# Designing an antibody against dTDP-4-dehydrorhamnose 3,5-epimerase

A surface that mixes exposed strands, nonpolar patches and charges of both signs poses a chemical problem: a binder must cover the greasy parts without stranding polar groups away from water. Such a site, on dTDP-4-dehydrorhamnose 3,5-epimerase from Pseudomonadota, was the target of an antibody Fv. All structures and shifts in binding described here came from computation, not experiment.

Target sequence: MDKGVTLFPGVIVTPLNKVHHSKGDIFHVLKRSESSYSDFGEAYFTSVYAGVTKGWKKHTRMRMNLVVPVGDVTFFIHCEKEGKTESITLGGKHYARLTIEPGYWVAFRGEEQAINLVLNIASLPHDPLEAESFELNRFPLS

Starting antibody: VH: EVQLVESGGGLVKPGGSLRLSCAASGYTYSSSSIHWVRQAPGKGLEWIGYIFPYSGYDHYNEKFKTRFTISVDKAKNSAYLQMNSLRAEDTAVYYCTRRRSYFMTFYYWGQGTLVTVSS VL: DIQMTQSPSSLSASVGDRVTITCRASEDIQDVLAWYQQKPGKVPKLLIYDADKLQTGVPSRFSGTGSGTDYTLTISSLQPEDVATYFCQQGFFVPTTFGQGTKLEIK

This is the structural model for those sequences.
């Protein structure tokens, strides 16, 4: 990952281009040639209302590649090994791809009143056997 | 309070090696990276690389990757910059720094240590 | 690598003057732009982060504006203690890169 900022060794924030155009901008997301890409399993959008937090969820095999094309979303990433939570807000102000290797706990909160959309380009299709969930109070958000 | 103290600077001949130290205190550093930045006399700042002290994960500006190595001693809460094959253009004040947050903006700075490469 | 171009390279101003320093990035850095103050013989001090956010403990006469590739540091009323070299830095891309500096003097 040669351009991305690292939050944890397996959690990287990669700058993404917004190609400005008079008829509407192009928002780049992920190319197969990038080191953040490992495989394609599925892609989906999830939304989150303002002030609402979803999570915690941990994937044991899936690499996630997350972007916020609409709104602003604060991601909380908890590393059990280090006992630490890092957070980052992505969306319209800071358009970047968040890549999370398997093993990290993830929660996210909507920050915009209108719509907050998160795109996940996942390395695996949905498989409940490789994912774990906890209630939000299980780990500190800060 | 977060404190960073560099040491180990001095005079070295071209082709030589030098190891700089950065002693850290006043924070839990397991999820924070420690960065090295240098400033040649009268010049701007140049980022060298970082290390995560707990995991030992490191990353470098490609310009320095072959000659400079960053390491950590968790017991001493210290990071090191090993500089090999030194050249005159490596003459600079070397700082260790820590990010303010998740982007590469630096709030915590040591006092710097001067390295002079001269015959 | 992202090139950061600062201007002017130096300037002189009187106490009380409004001072403006500019910084241009070679690519859109999405407001991840910092301004540092460095007094002679001292370490850099963070003044502004994220283009327009004032770091705790920094006087309110300092402000930042700009977006995309063009950014500005403003000192609304220059004080004697503001004599320093000022650097901009983009922190969005790795490697992070700095402007070459602007030396500010009191005339």
């Amino acid at each position: 990952m040669d351009k991305g900022v690292t939050l944890f060794p397996g959690v990287i924030v990669t700058p993404l281009n917004k190609v400005h155009h008079s008829k509407g901008d192009i928002f780049h997301v992920l190319k197969r040639s990038e080191s953040s890409y490992s495989d394609f399993g599925e892609a989906y959008f999830t939304s989150v209302y303002a002030g609402v937090t979803k999570g915690w969820k941990k994937h044991t095999r899936m690499r996630m590649n997350l972007v916020v094309p609409v709104g602003d979303v604060t991601f909380f990433i908890h590393c059990e090994k280090e006992g630490k939570t890092e957070s980052i807000t992505l969306g319209g102000k800071h358009y970047a791809r968040l890549t999370i290797e398997p093993g990290y706990w993830v929660a996210f909160r909507g920050e915009e009143q209108a719509i907050n959309l998160v795109l996940n380009i996942a390395s695996l299709p949905h498989d409940p056997l490789e994912a774990e969930s906890f209630e939000l109070n299980r780990f500190p958000l800060s | 309070e977060v404190q960073l103290v560099e040491s180990g600077g001095g005079l070295v001949k071209p082709g030589g090696s030098l190891r700089l130290s950065c002693a850290a205190s006043g924070y839990t550093y397991s999820s924070s990276s420690i960065h090295w930045v240098r400033q040649a006399p009268g010049k701007g700042l140049e980022w060298i690389g970082y290390i995560f002290p707990y995991s030992g994960y490191d990353h470098y500006n490609e310009k320095f990757k072959t000659r400079f190595t960053i390491s950590v001693d968790k017991a001493k809460n210290s990071a090191y910059l090993q500089m090999n094959s030194l050249r005159a253009e490596d003459t600079a004040v070397y700082y260790c720094t820590r990010r303010r947050s998740y982007f590469m903006t630096f709030y915590y700075w040591g006092q710097g240590t001067l390295v002079t490469v001269s015959s | 690598d992202i090139q950061m171009t600062q201007s002017p390279s130096s300037l002189s101003a009187s106490v009380g003057d409004r001072v403006t320093i500019t910084c241009r990035a070679s690519e859109d850095i999405q407001d991840v732009l910092a301004w540092y103050q460095q007094k002679p013989g001292k370490v850099p001090k963070l003044l502004i982060y994220d283009a327009d956010k004032l770091q705790t403990g920094v006087p309110s006469r300092f402000s930042g504006t700009g977006s995309g590739t063009d950014y500005t540091l403003t000192i609304s009323s220059l004080q004697p203690e503001d004599v320093a070299t000022y650097f901009c830095q983009q922190g969005f891309f790795v490697p992070t890169t700095f402007g070459q500096g602007t030396k500010l003097e009191i005339k």

The prefixes H: and L: mark the antibody's heavy and light chains, and residues without a prefix belong to the target. Numbering is sequential along each chain. Each candidate was built from the current lead, initially the starting antibody, and compared with it.

1. The first candidate changed F to Y at position L:92, in CDR-L3, where the phenyl ring rested on P15. After this change, the predicted affinity was far lower, and the lead was kept. No reliable pose emerged. One possible reason was that the added hydroxyl was too polar or too bulky for this nonpolar contact.

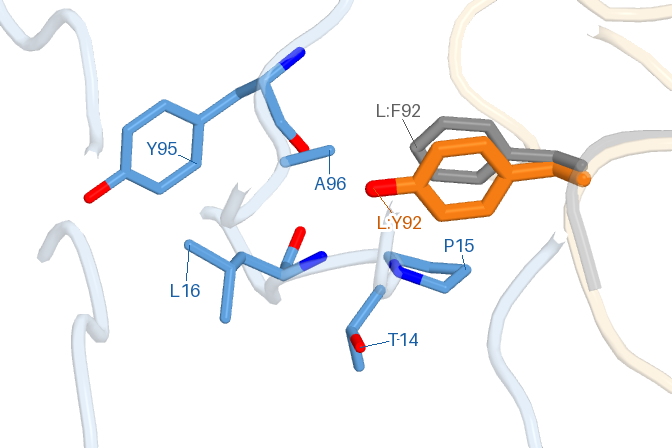
F to Y at L:92, overlaid on the earlier pose near P15, Y95 and A96, with the old side chain gray, the new one orange and target residues blue. Only one of the repeated predictions is pictured each time, with dashes for its possible hydrogen bonds; only those that persist from model to model count as bonds in the text.

2. This candidate combined Y to F at position H:102, Q to R at L:30 and F to L at L:92. H:Y102 lay against L7, S87 and I88, L:F92 touched P15, and L:Q30 hydrogen-bonded with H94 and the backbone of L16 and Y95. Adding these changes was expected to make binding much weaker, so they were dropped. The complex could not be modelled with confidence. Disruption of the glutamine's hydrogen bonds was a plausible cause, though no change was isolated.

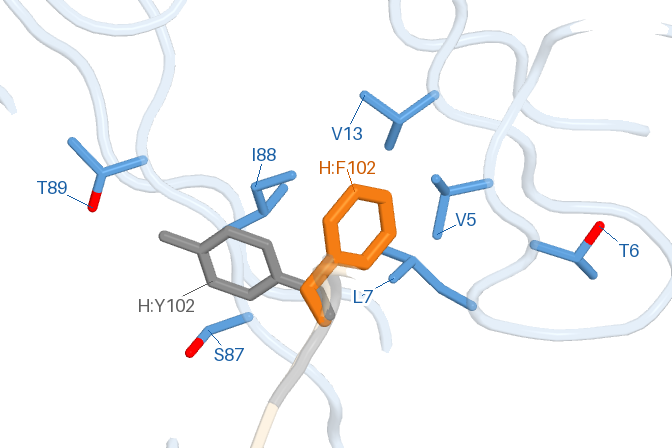
Y to F at H:102, overlaid on the earlier pose beside L7, S87 and I88.

3. Next came Y to E at position H:57, whose ring in CDR-H2 covered P9. In the computational screen, this was predicted to weaken binding greatly, and the lead stood. The pose was uncertain. Aromatic faces stack well on proline, whereas a carboxylate is costly to remove from water, which may have explained the loss.

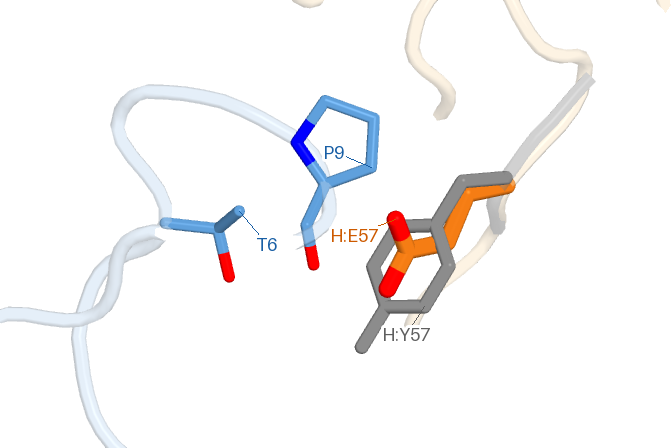
Y to E at H:57, with T6 and P9.

4. The changes were Y to K at position H:54, D to Y at L:31 and F to Y at L:93. The old residues respectively leaned on E82, grazed K93 and contacted P15. Relative to the current lead, the modelled interaction was stronger, and this candidate took over. H:K54 stayed against E82 and hydrogen-bonded to its backbone, L:Y31 lay along K93, and L:Y93 reached K3 as well as P15. H:M104 also met V5. Placing a positive charge near a glutamate and rings against lysine chains made chemical sense, but credit could not be divided.

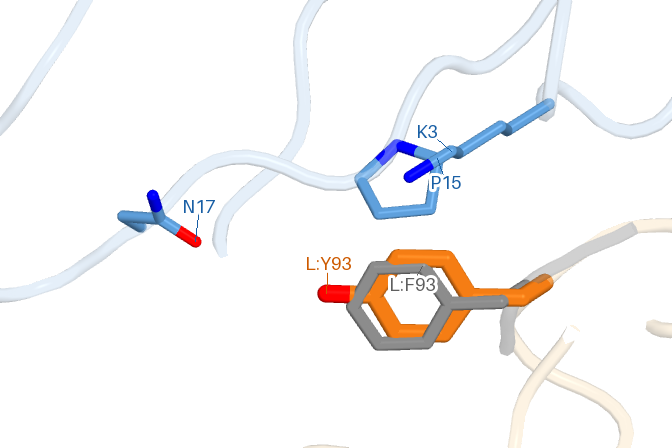
F to Y at L:93, with K3, P15 and N17.

5. This candidate carried S to P at position H:32, which only brushed K84 and E86, and D to T at H:58, which had no lasting target contact. The pair seemed to help predicted binding and was carried forward. H:P32 nestled against F8, K84 and E86, while H:T58 remained out of contact. Proline may have added nonpolar surface and stiffened CDR-H1, although an indirect effect of the threonine was possible.

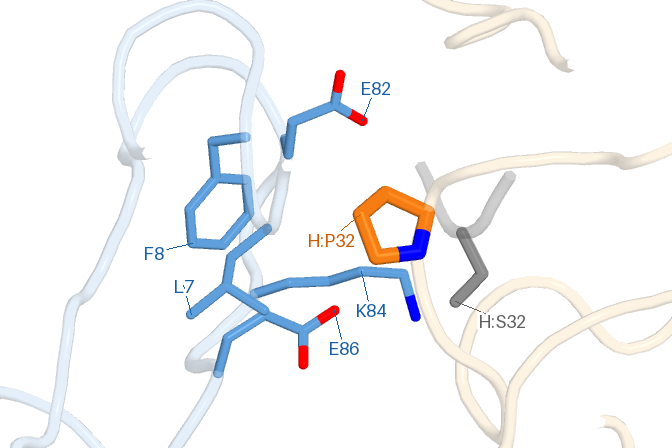
S to P at H:32, with F8, E82, K84 and E86.

6. Three light-chain changes followed: Q to Y at position L:30, Y to M at L:31 and G to Y at L:91. L:Q30 bonded to the backbone of L16 and Y95, L:Y31 contacted K93, and L:G91 skimmed V5. Afterwards the computed affinity was far lower, leaving the lead in place. There was no dependable pose to inspect. Losing the amide or forcing a ring into a glycine's space could each have been responsible.

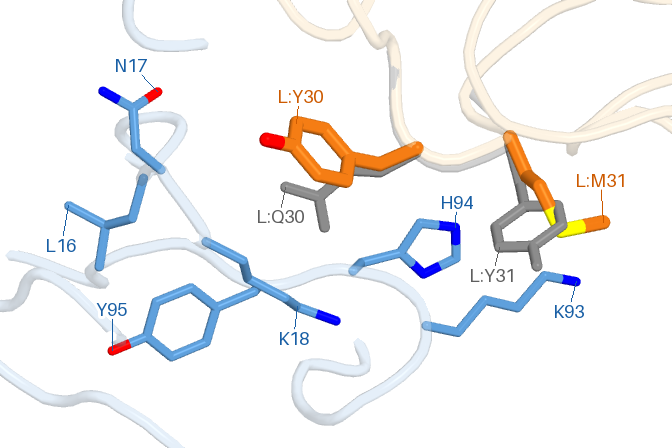
Q to Y at L:30 and Y to M at L:31, overlaid on the earlier pose near L16, K93, H94 and Y95.

7. Here Y to A at position H:107, which had no stable hold on the target, joined Q to R at L:30 and Y to S at L:31, the residues facing L16, Y95 and K93. Adding them was expected to make binding much weaker, and none was kept. The binder's placement was unresolved. Suspicion again fell on L:30, where arginine would bring a longer, charged side chain near K18 and K93, but the other changes could also have mattered.

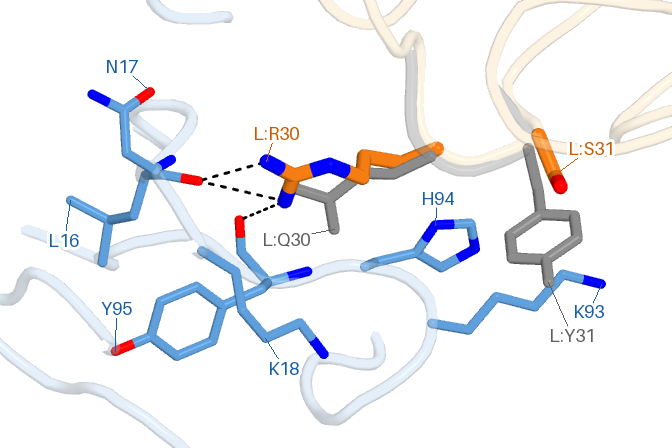
Q to R at L:30 and Y to S at L:31, with L16, K18, K93 and Y95.

8. The changes were K to T at position L:53, F to L at L:92 and V to E at L:94. L:K53 sat near the like-charged K93, L:F92 covered P15 and A96, and L:V94 contacted K3, G4 and V5. The screen predicted essentially unchanged binding, so the lead remained. L:T53 left the interface, L:L92 retained only P15, and L:E94 retained only K3, including their backbone hydrogen bond. Relief of repulsion and new contacts elsewhere may have offset the lost packing. Leucine at L:92 was tolerated in this combination, making it a less likely culprit in candidate 2.

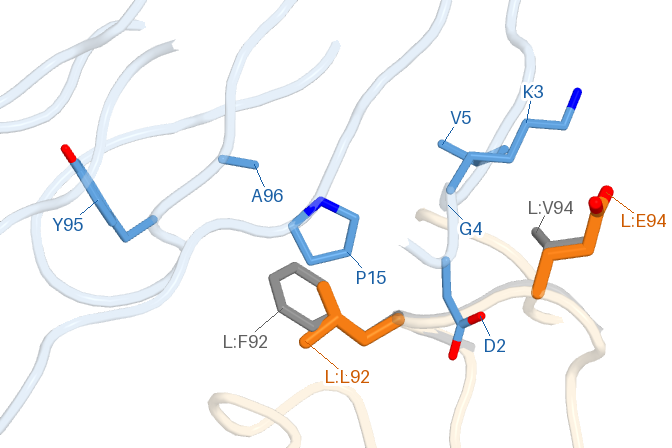
V to E at L:94 and F to L at L:92, with K3, V5, P15 and A96.

9. This candidate changed Y to G at position H:102, in CDR-H3. In the current lead, that tyrosine no longer made steady contact with the target. The modelled interaction was stronger, and the glycine version became the lead. The backbone of H:G102 hydrogen-bonded to E86 and the backbone of S87, and H:S101 bonded to both residues too. H:R99 gained a bond to the T6 backbone, while L:D50 lost a salt bridge with K93. Removing the ring probably let the loop approach the strand and pair with it.

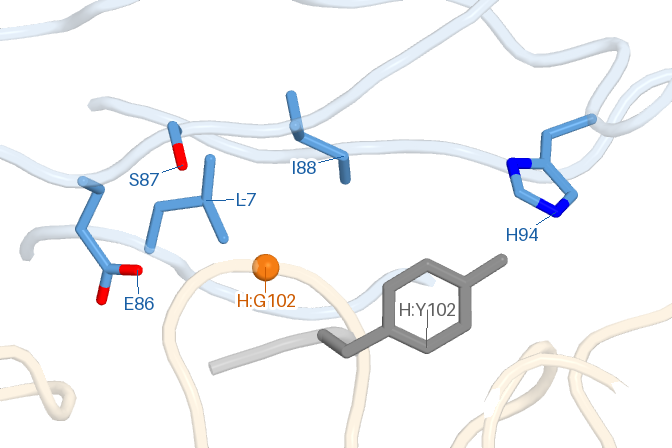
Y to G at H:102, with L7, E86, S87 and I88.

10. The next set was P to K at position H:32, Y to Q at H:57 and G to N at L:91. The proline touched F8, E82 and K84, the tyrosine covered P9, and the glycine scarcely reached V5. Together the changes seemed to hurt predicted binding and were discarded. H:K32 contacted only E86, H:Q57 still met P9, and L:N91 made no lasting contact. H:T28 also lost its hydrogen bond to K84, and H:F103 its contact with V13. A looser CDR-H1 and the missing ring over P9 were both plausible causes.

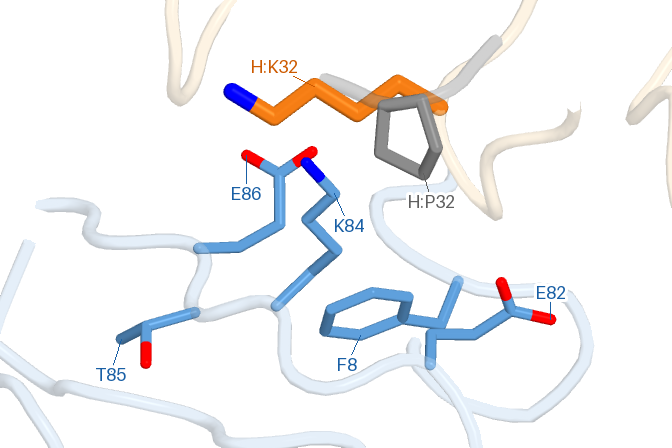
P to K at H:32, with F8, E82, K84 and E86.

11. This candidate paired Y to P at position H:29, which grazed S142, with Y to D at L:31, which lay along K93. The predicted affinity was about the same, and the lead was retained. H:P29 brushed K84, and L:D31 formed a salt bridge with K93. Lysine offers both a hydrocarbon chain and a charged tip, so a ring and a carboxylate may have been comparable partners.

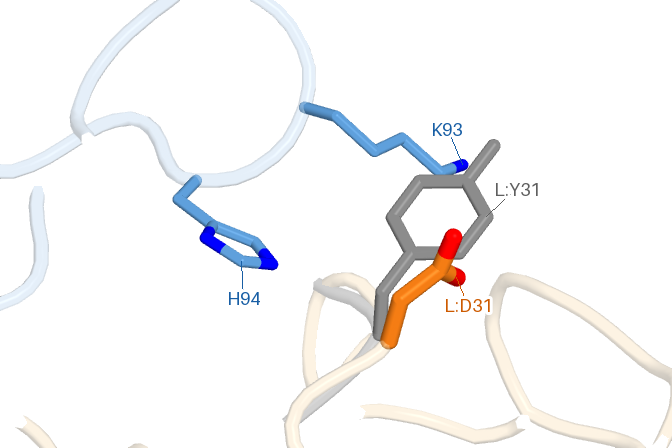
Y to D at L:31, with K93 and H94.

12. The change was Y to W at position L:93, which rested on K3 and P15. Adding tryptophan was expected to make little difference to binding, and tyrosine stayed. The larger ring touched the same two residues, suggesting that its extra area found nothing useful to cover.

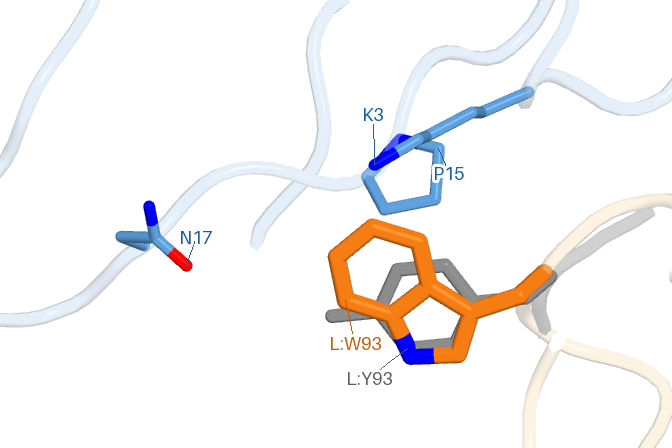
Y to W at L:93, with K3, P15 and N17.

13. This candidate combined K to F at position H:54, Q to P at L:30 and D to G at L:50. H:K54 lay against E82, L:Q30 bonded to the backbone of L16 and Y95, and L:D50 hydrogen-bonded to H94. The screen predicted far weaker binding, so the lead held. H:F54 still reached E82, but both new light-chain residues fell out of contact, and L:V94 lost its packing on K3. Removing two neighbouring polar anchors was the likeliest explanation.

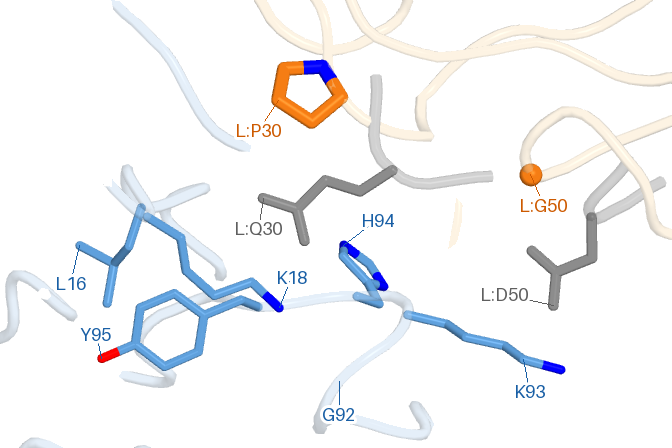
Q to P at L:30 and D to G at L:50, with L16, K93, H94 and Y95.

14. The change was Y to L at position H:29, which had only a glancing contact with S142. The modelled interaction was neither clearly stronger nor weaker, and the lead was unchanged. Leucine made no steady contact. H:S31 picked up F8 and E82 as H:P32 released them, and H:T28 lost its bond to K84, suggesting a roughly even exchange within the loop.

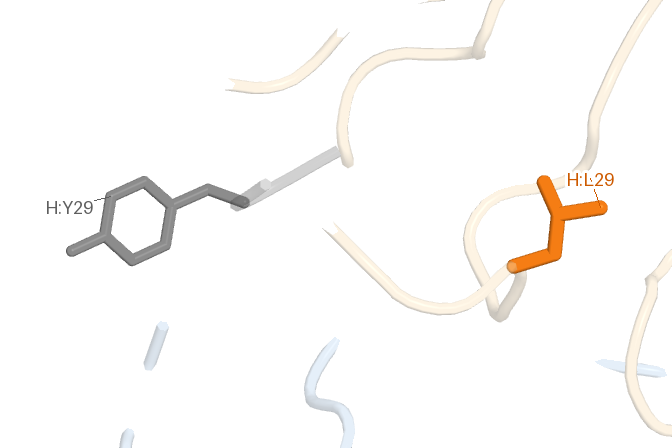
Y to L at H:29, with the old binder overlaid on the new pose and no target residue close enough to draw.

Candidate 9 was the best overall, with a confidently modelled interface and far better predicted binding than the start. It had accumulated H:P32, H:K54, H:T58, H:G102, L:Y31 and L:Y93.

Final antibody: VH: EVQLVESGGGLVKPGGSLRLSCAASGYTYSSPSIHWVRQAPGKGLEWIGYIFPKSGYTHYNEKFKTRFTISVDKAKNSAYLQMNSLRAEDTAVYYCTRRRSGFMTFYYWGQGTLVTVSS VL: DIQMTQSPSSLSASVGDRVTITCRASEDIQYVLAWYQQKPGKVPKLLIYDADKLQTGVPSRFSGTGSGTDYTLTISSLQPEDVATYFCQQGFYVPTTFGQGTKLEIK

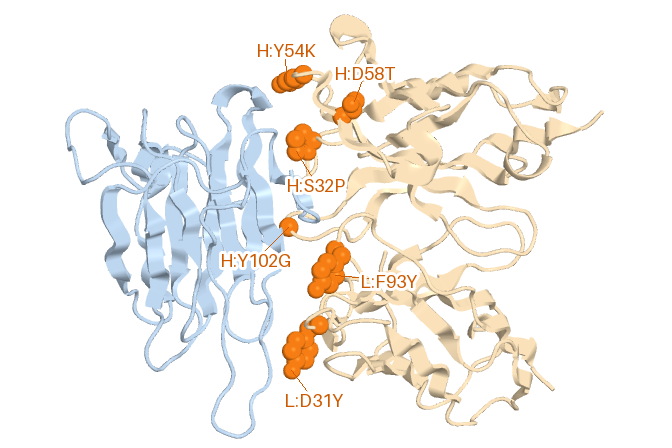
The final complex, with the target pale blue, the binder pale orange and the side chains that differ from the start as orange spheres.

The predictions favored a binder that hydrogen-bonded to the target's exposed backbone: glutamine at L:30 for L16 and Y95, the L:94 backbone for K3, H:R99 for T6, and H:S101 with glycine at H:102 for E86 and S87. Around these bonds they favored nonpolar cover, with proline at H:32 on F8, rings at H:52 and H:57 over P9, H:F103 on V13 and I88, and phenylalanine at L:92 beside an aromatic L:93 on P15. There appeared to be more freedom at H:29, at L:31, and in ring size at L:93.

The predictions argued against tyrosine at L:92, glutamate at H:57 and a bulky ring at H:102. They also favored leaving L:Q30 alone, since every candidate that replaced it fared far worse, although it was never changed by itself.